# Reading a minibinder interface on a DNA repair methyltransferase

An arginine projects from one of the target's helices, and the starting binder surrounds it with acidic side chains, nonpolar packing and backbone hydrogen bonds. The target is the methylated-DNA--[protein]-cysteine S-methyltransferase from Alkalibacillus, and its partner is a 63-residue minibinder. All structures and binding outcomes here are computed, and none has been tested by experiment.

Target sequence: MGEMKITTYQSPIGALIIGSRLDCLYFIEHMKDDNSTDWLNRRKNTFNQYEMVQGCSFNGSVIEQLERYFNQESLSEEIPMELVGTDFQKSVWNALIQVPYGQTVKYQEIAKAINNPKAVRAVGGAINKNPVSILIPCHRVIGSNGSLVGYEGGLERKKALLTLETNDEKWLKIN

Starting binder sequence: METERELWAPDENGILRPFGILFLDEDGEVEADVYVDNPTEKQLDVINEEGDEFDAEIEEALQ

Structure prediction before any mutation:
């Protein structure tokens, strides 16, 4: 039975929990008010084979990159990731990684990018299951009418991330 | 009110099998969680048809 190394990071938009194994990032989850069990319930079927143990220097290096992100700086190095999911989910998450900082796309653009233009609802489901918040930038995906729909960490966090990336307060006013 | 709906489609032998689930996300949108690695065109059609039906049922129930 293997170990998952976890570390809590108090970010400007709330607590995040970081999980890694063997120097690969497995997840970044939004936490609700220091309640670590909420994130565990969302991921228990995916990661239930691992014992969760307190962090490591690798998680410290992930936090350093997140601190750069929140300071509007470029990441200084690539973060190795191990994405656990179906091939369909991985295709969606990999397409999200290509969405540039400070830009937004619509769900149907992701569906087209993975050569499945009819798969918008399934793309939405895969985005809802994003294992690595922020670094897989699901917050950059918006509804066809421009609405901010479907963020795992909640609409307020999505608004904050988009405002940070664009320096545009218009996102704070959208529902 | 129904908050999830299992998705079924015939397999290659014509037997109905579950392949995913429609659910309401935290913002009330109907999304699909797909259990298969590579959904077929038929499975995608079922997602869209059942998703539109579920959307309509939820919208009517909220009135």
């Amino acid at each position: 039975m293997g170990e998952m190394k976890i570390t809590t990071y108090q970010s400007p938009i709330g607590a995040l929990i970081i999980g890694s194994r063997l120097d690969c990032l497995y997840f970044i989850e939004h936490m609700k008010d220091d309640n670590s069990t909420d994130w565990l319930n969302r991921r228990k079927n995916t990661f239930n084979q691992y014992e969760m143990v307190q962090g490591c220097s690798f998680n410290g290096s992930v936090i350093e990159q997140l601190e750069r992100y929140f300071n509007q700086e470029s990441l200084s190095e690539e973060i190795p990731m191990e994405l656990v999911g179906t091939d369909f989910q991985k295709s969606v998450w990999n397409a999200l990684i290509q969405v540039p900082y400070g830009q937004t796309v619509k769900y149907q653009e992701i569906a087209k990018a993975i050569n499945n233009p009819k798969a918008v609802r399934a793309v939405g489901g895969a985005i809802n299951k994003n294992p690595v918040s922020i670094l897989i930038p699901c917050h950059r995906v918006i509804g066809s009418n421009g609405s901010l729909v479907g963020y795992e960490g909640g609409l307020e966090r999505k608004k904050a991330l988009l405002t940070l990336e664009t320096n545009d307060e218009k996102w704070l006013k959208i529902n | 009110m129904e908050t999830e709906r299992e998705l079924w489609a015939p397999d290659e032998n014509g037997i109905l099998r579950p392949f995913g689930i429609l659910f309401l996300d935290e913002d009330g949108e109907v999304e699909a969680d797909v259990y298969v690695d590579n959904p077929t065109e038929k499975q995608l059609d079922v997602i869209n048809e059942e998703g539109d039906e579920f959307d309509a049922e939820i919208e009517e129930a909220l009135q």

That arginine is Arg121. The binder also reaches the target's Lys118, a patch from Thr86 to Phe88, and a loop around Val149. Each step makes one or more replacements in the parent, meaning the best binder so far, and is judged against it.

## 1. p.Asn48Ser

Should I expect p.Asn48Ser to boost binding? No, expect a large decline.

In the parent, Asn48 sits in the binder's first helix and forms a hydrogen bond with the backbone of target Lys118. Serine is also polar but is shorter, so it may be unable to span the gap. The variant cannot be placed reliably on the target, which leaves that explanation an inference. Asn48 stays.

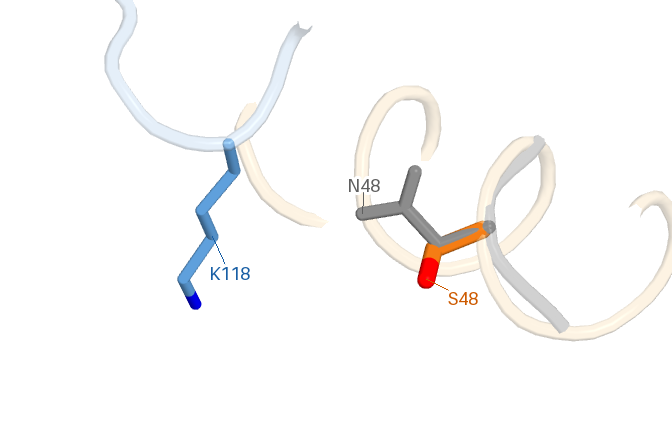
The p.Asn48Ser replacement beside target Lys118, with the old side chain in gray, the new one in orange and the target in blue. The close-ups each come from a single predicted structure, whose polar contacts are dashed; the text goes by what most predictions agree on, which may be fewer bonds.

## 2. p.Asp37Gln

Does p.Asp37Gln improve binding to the target? Yes, it is predicted to.

Asp37, in a binder loop, rests against target Thr86 and Asp87 and forms hydrogen bonds with the backbones of Asp87 and Phe88. It also puts its negative charge close to that of Asp87. Glutamine keeps these contacts without the charge, so relief of repulsion is a plausible reason for the gain.

Elsewhere, binder Glu26 loses a salt bridge to target Lys32, and binder Asp27 loses a hydrogen bond to the backbone of target Tyr151. The variant comes out ahead despite this and becomes the parent.

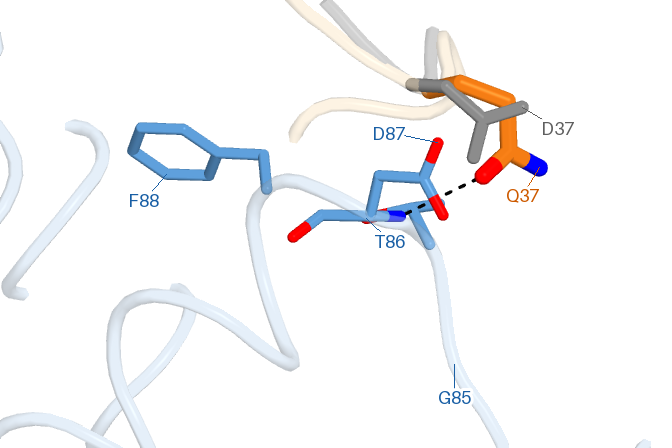
The p.Asp37Gln replacement with target Gly85, Thr86, Asp87 and Phe88.

## 3. p.Glu31His + p.Asn48Tyr

Is p.Glu31His + p.Asn48Tyr worth making? Probably not; binding is predicted to fall sharply.

Glu31, in the binder's third strand, lies against target Gly124, while binder Asn48 bonds to the backbone of target Lys118. Both give way to rings, and no dependable bound arrangement emerges. Together with step 1, this suggests that asparagine's size and amide suit position 48, but the histidine could also be responsible. Neither replacement is kept.

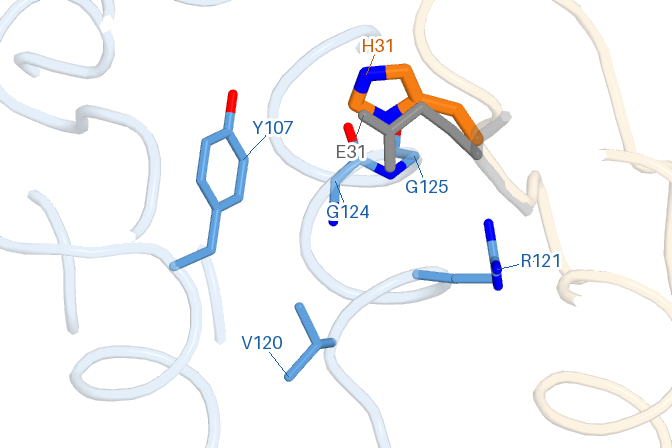
The p.Glu31His replacement, overlaid on the parent's pose, near target Tyr107, Arg121 and Gly124.

## 4. p.Val36Thr

Is binding better after p.Val36Thr, or not? It is not; the prediction is far worse.

Binder Val36 is a loop residue that only grazes target Thr86. Threonine has nearly the same shape, with a hydroxyl in place of a methyl group, yet the variant's position on the target is uncertain. So slight a contact does not explain the result. Perhaps the nonpolar valine helps hold the binder's own loop in shape. The parent is unchanged.

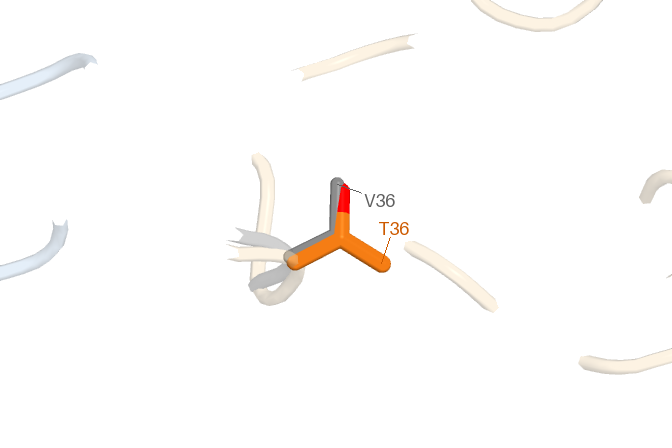
The p.Val36Thr replacement, with no target residue near enough to be drawn.

## 5. p.Val36Thr + p.Ile47Phe

Is the p.Val36Thr + p.Ile47Phe variant worse at binding than the parent? Yes, it is predicted to be much worse.

Ile47, in the binder's first helix, leans on target Arg121. A phenyl ring can in principle stack against arginine, but this variant yields no trustworthy complex in which to look for that. Because p.Val36Thr is already very damaging alone, the step says little about phenylalanine itself. Both replacements are dropped.

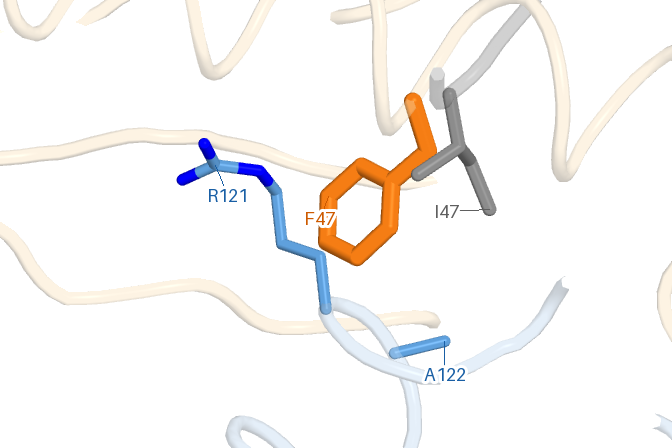
The p.Ile47Phe replacement beside target Arg121 and Ala122.

## 6. p.Asn38Val

Is p.Asn38Val likely to strengthen binding? No, it is expected to weaken it greatly.

Binder Asn38 lies in a loop, in marginal contact with target Asp87 and Phe88. A nonpolar residue might seem suited to an aromatic neighbor, but the valine variant has no convincing placement. Valine branches right next to the backbone, which may restrict the loop while offering little reach toward the target. It is not carried forward.

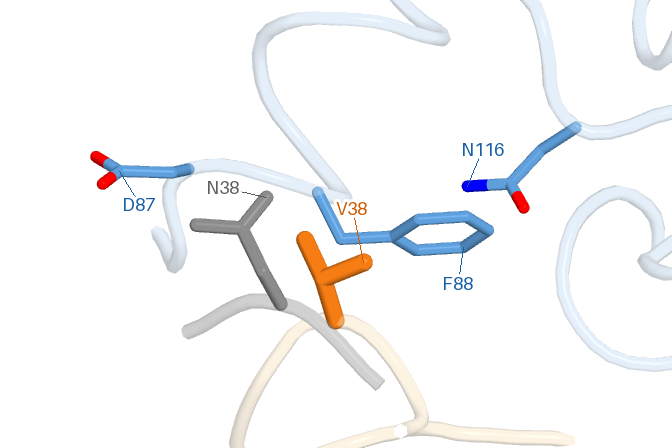
The p.Asn38Val replacement, overlaid on the parent's pose, with target Asp87, Phe88 and Asn116.

## 7. p.Asp33Pro

Should I expect p.Asp33Pro to boost binding? No, expect a steep decline.

In the parent, Asp33 on the binder's third strand forms a salt bridge with target Lys129. Proline removes the charge and the backbone NH, and it often disrupts strands. With no reliable complex for the variant, this step cannot separate the lost salt bridge from a distorted backbone. Asp33 stays.

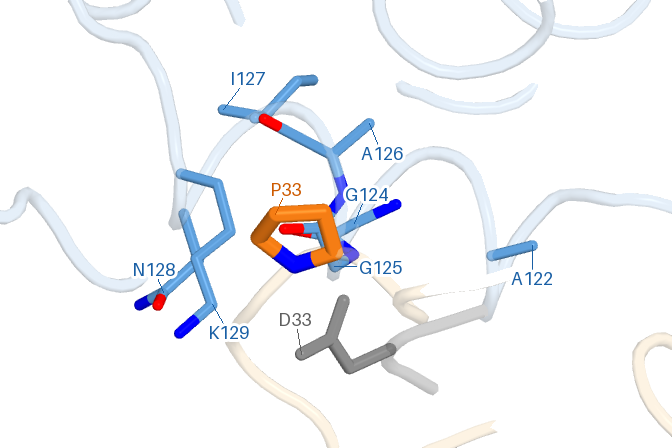
The p.Asp33Pro replacement, overlaid on the parent's pose, near target Gly125, Asn128 and Lys129.

## 8. p.Asp33Ser

Does p.Asp33Ser improve binding to the target? No, it makes predicted binding far worse.

Serine fits a strand much more easily than proline does, yet the bound arrangement is again uncertain. Both replacements remove the negative charge that pairs with target Lys129, so the simplest inference is that this salt bridge matters. The parent keeps its aspartate.

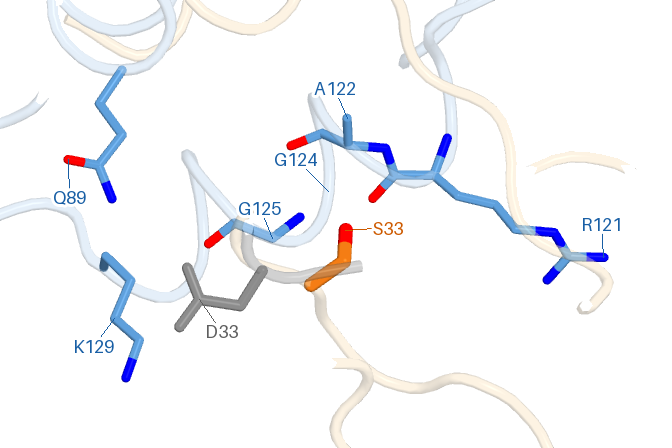
The p.Asp33Ser replacement, overlaid on the parent's pose, near target Gln89, Gly125 and Lys129.

## 9. p.Ala32Arg

Would p.Ala32Arg be worthwhile? Probably not; a large fall in binding is predicted.

Ala32, on the binder's third strand, nestles against target Arg121, and their backbones share a hydrogen bond. An arginine here would bring bulk to a close approach and a positive charge beside another. Crowding and repulsion are both plausible, though the variant's placement is too doubtful to confirm either. Ala32 is retained.

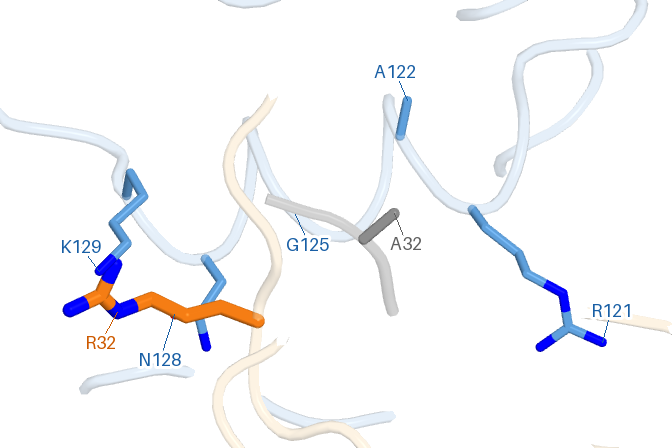
The p.Ala32Arg replacement, overlaid on the parent's pose, among target Arg121, Ala122, Gly125, Asn128 and Lys129.

## 10. p.Gln37Asn

Is binding better after p.Gln37Asn, or not? It is not; it is predicted to be worse.

Asparagine in this binder loop preserves the hydrogen bonds to the backbones of target Asp87 and Phe88, along with packing on Asp87, but loses glutamine's contact with Thr86. The original aspartate has that contact but carries a like charge. Of the three, only glutamine combines neutrality with packing against Thr86, which may be why it is preferred. Gln37 stays.

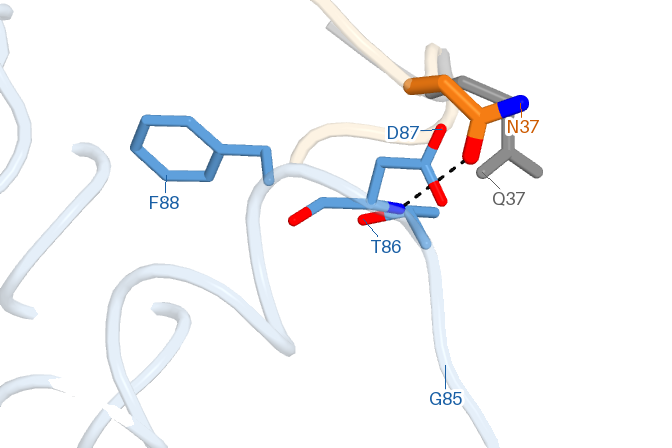
The p.Gln37Asn replacement with target Gly85, Thr86, Asp87 and Phe88.

## 11. p.Ile47Glu

Is the p.Ile47Glu variant worse at binding than the parent? Yes, its computed binding is far worse.

Binder Ile47 offers target Arg121 a nonpolar surface. Glutamate might appear to complement the arginine, but binder Asp52 and Asp55 already form salt bridges with it. Another acid probably sacrifices packing and crowds negative charge on the helix, although there is no dependable complex to show this. Ile47 remains.

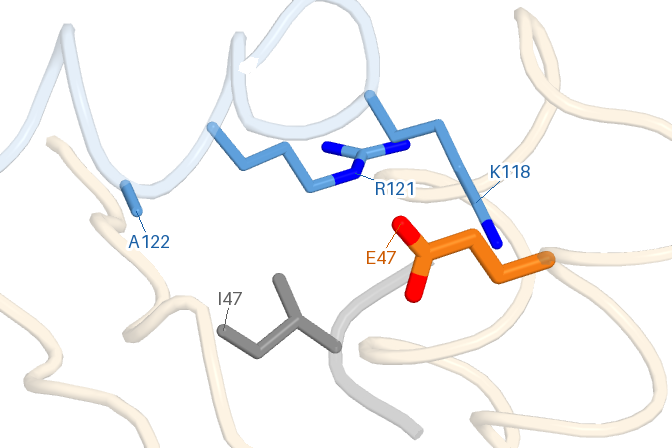
The p.Ile47Glu replacement, overlaid on the parent's pose, beside target Lys118, Arg121 and Ala122.

## 12. p.Glu41Trp

Is p.Glu41Trp likely to strengthen binding? No, a severe weakening is predicted.

Glu41, in the binder's first helix, joins binder Asp45 in forming salt bridges with target Lys118. Bulky, uncharged tryptophan cannot make that pairing, and the variant finds no well-defined position on the target. The lost charge, the added bulk or both may be to blame. Glu41 is kept.

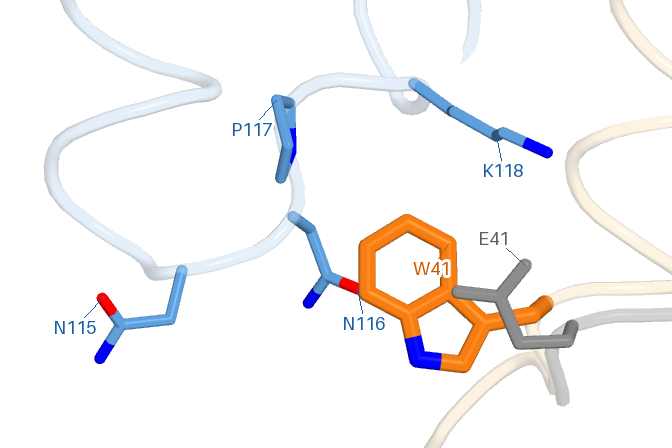
The p.Glu41Trp replacement near target Asn115, Asn116, Pro117 and Lys118.

## 13. p.Asp25Thr + p.Asn38Leu

Should I expect p.Asp25Thr + p.Asn38Leu to boost binding? Yes, a boost is predicted.

Both positions are in binder loops. Asp25 only brushes target Asn128 and Gly150, and threonine there makes no consistent target contact. Leu38 turns asparagine's marginal contact with target Asp87 and Phe88 into real packing. Leucine is longer than the valine of step 6 and branches farther from the backbone, which could explain their different results. No variant isolates either replacement, however, so the gain belongs to the pair. Both enter the new parent.

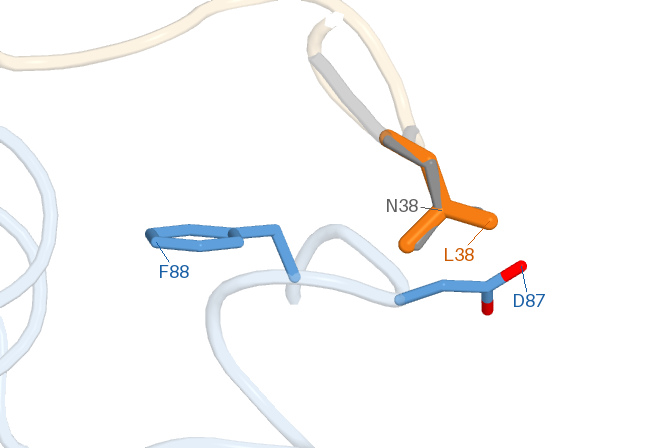
The p.Asn38Leu replacement beside target Asp87 and Phe88.

## 14. p.Phe23Ser

Does p.Phe23Ser improve binding to the target? No, modeled binding gets worse.

Phe23, on the binder's second strand, covers target Gly125 and Asn128. Glycine has no side chain, so it leaves room for a broad ring to lie against the helix. Serine makes no lasting target contact, probably because it is too small to fill that space. Hydrogen bonds from binder Asp27 and Gln37 to the backbones of target Gly150 and Asp87, respectively, also disappear. Phe23 stays.

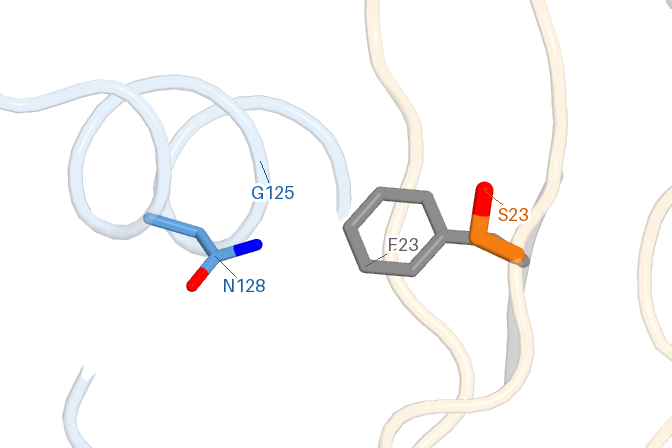
The p.Phe23Ser replacement with target Gly125 and Asn128.

## 15. p.Glu29Pro

Is p.Glu29Pro worth making? Probably, yes. A large gain in binding is predicted.

Binder Glu29, a loop residue, hardly meets target Val149, whereas proline settles against it. Neighboring contacts shift too: binder Thr25 now packs against Val149, and binder Glu26 gains a backbone-to-backbone hydrogen bond with Val149 and packing against target Leu155. In exchange, binder Asp27 loses its packing on Val149 and its bond to the target Gly150 backbone, and binder Gln37 loses a backbone-to-backbone bond with target Asp87.

Proline's ring is nonpolar and restricts the backbone, so it may both suit the valine and favor a loop shape that fits the target. This variant becomes the parent.

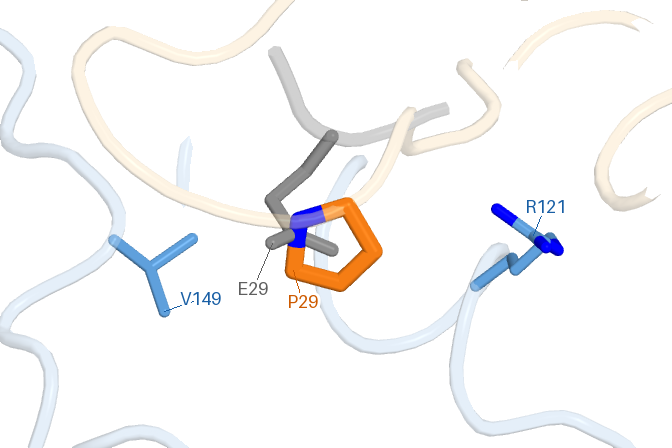
The p.Glu29Pro replacement with target Arg121 and Val149.

## 16. p.Gly28Tyr + p.Glu31Tyr

Is binding better after p.Gly28Tyr + p.Glu31Tyr, or not? It is not; it is predicted to be much worse.

On the binder's third strand, Tyr31 keeps glutamate's contact with target Gly124 and adds Tyr107, Arg121 and Val149. In the binder loop, Tyr28 only skims Val149, as glycine does. Meanwhile, binder Thr25 loses its packing on Val149, and binder Glu26 and Asp27 lose backbone hydrogen bonds to target Val149 and Ser147, respectively.

The loop may need glycine's flexibility, or either ring may displace it; the pair cannot be separated. Extra contacts at one position do not guarantee a better interface. Neither replacement is kept.

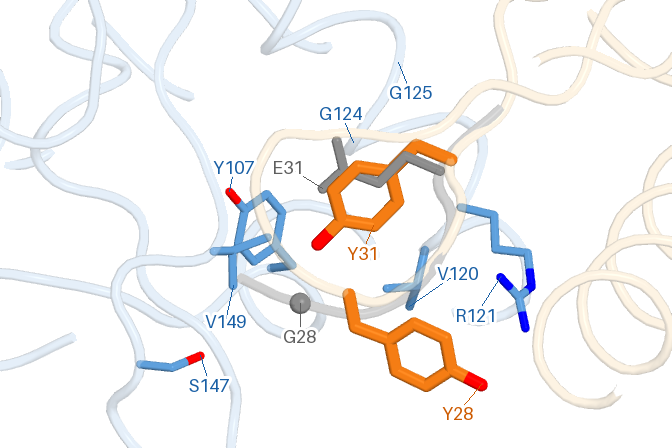
The p.Gly28Tyr + p.Glu31Tyr replacements among target Tyr107, Arg121, Gly124, Ser147 and Val149.

## What this target wants from a binder

The best design carries p.Asp25Thr + p.Glu29Pro + p.Asp37Gln + p.Asn38Leu. It is predicted to bind far better than the start, and its interface is modeled with confidence.

Final binder sequence: METERELWAPDENGILRPFGILFLTEDGPVEADVYVQLPTEKQLDVINEEGDEFDAEIEEALQ

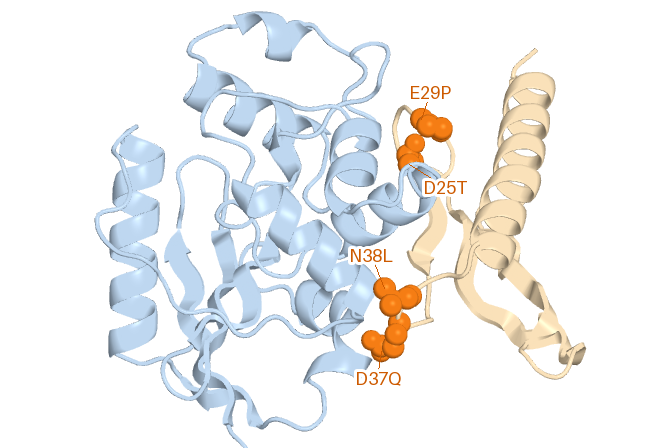
The final complex, with the target in pale blue, the binder in pale orange and side chains that differ from the start as orange spheres.

Around target Arg121, the predictions favor a small binder residue at 32 and nonpolar isoleucine at 47. Binder Asp52 and Asp55 supply the salt bridges there, though no step varies them. The target's lysines appear to want acidic partners: binder Asp33 for Lys129, and binder Glu41, alongside Asp45, for Lys118. Asparagine is favored at binder position 48, where it reaches the Lys118 backbone, and a large ring at 23 covers target Gly125 and Asn128.

At the target's Thr86 to Phe88 patch, the favored binder loop has Val36, neutral Gln37 and Leu38, the last assessed only together with Thr25. Against target Val149, the predictions favor binder Pro29 in a loop that keeps its backbone hydrogen bonds to the target.

They argue against removing the binder's acids at 33 or 41, adding acids at 37 or 47, placing arginine at 32, or shortening the side chains at 23, 37 or 48. Threonine at 36, valine at 38 and paired tyrosines at 28 and 31 are also predicted to cost binding.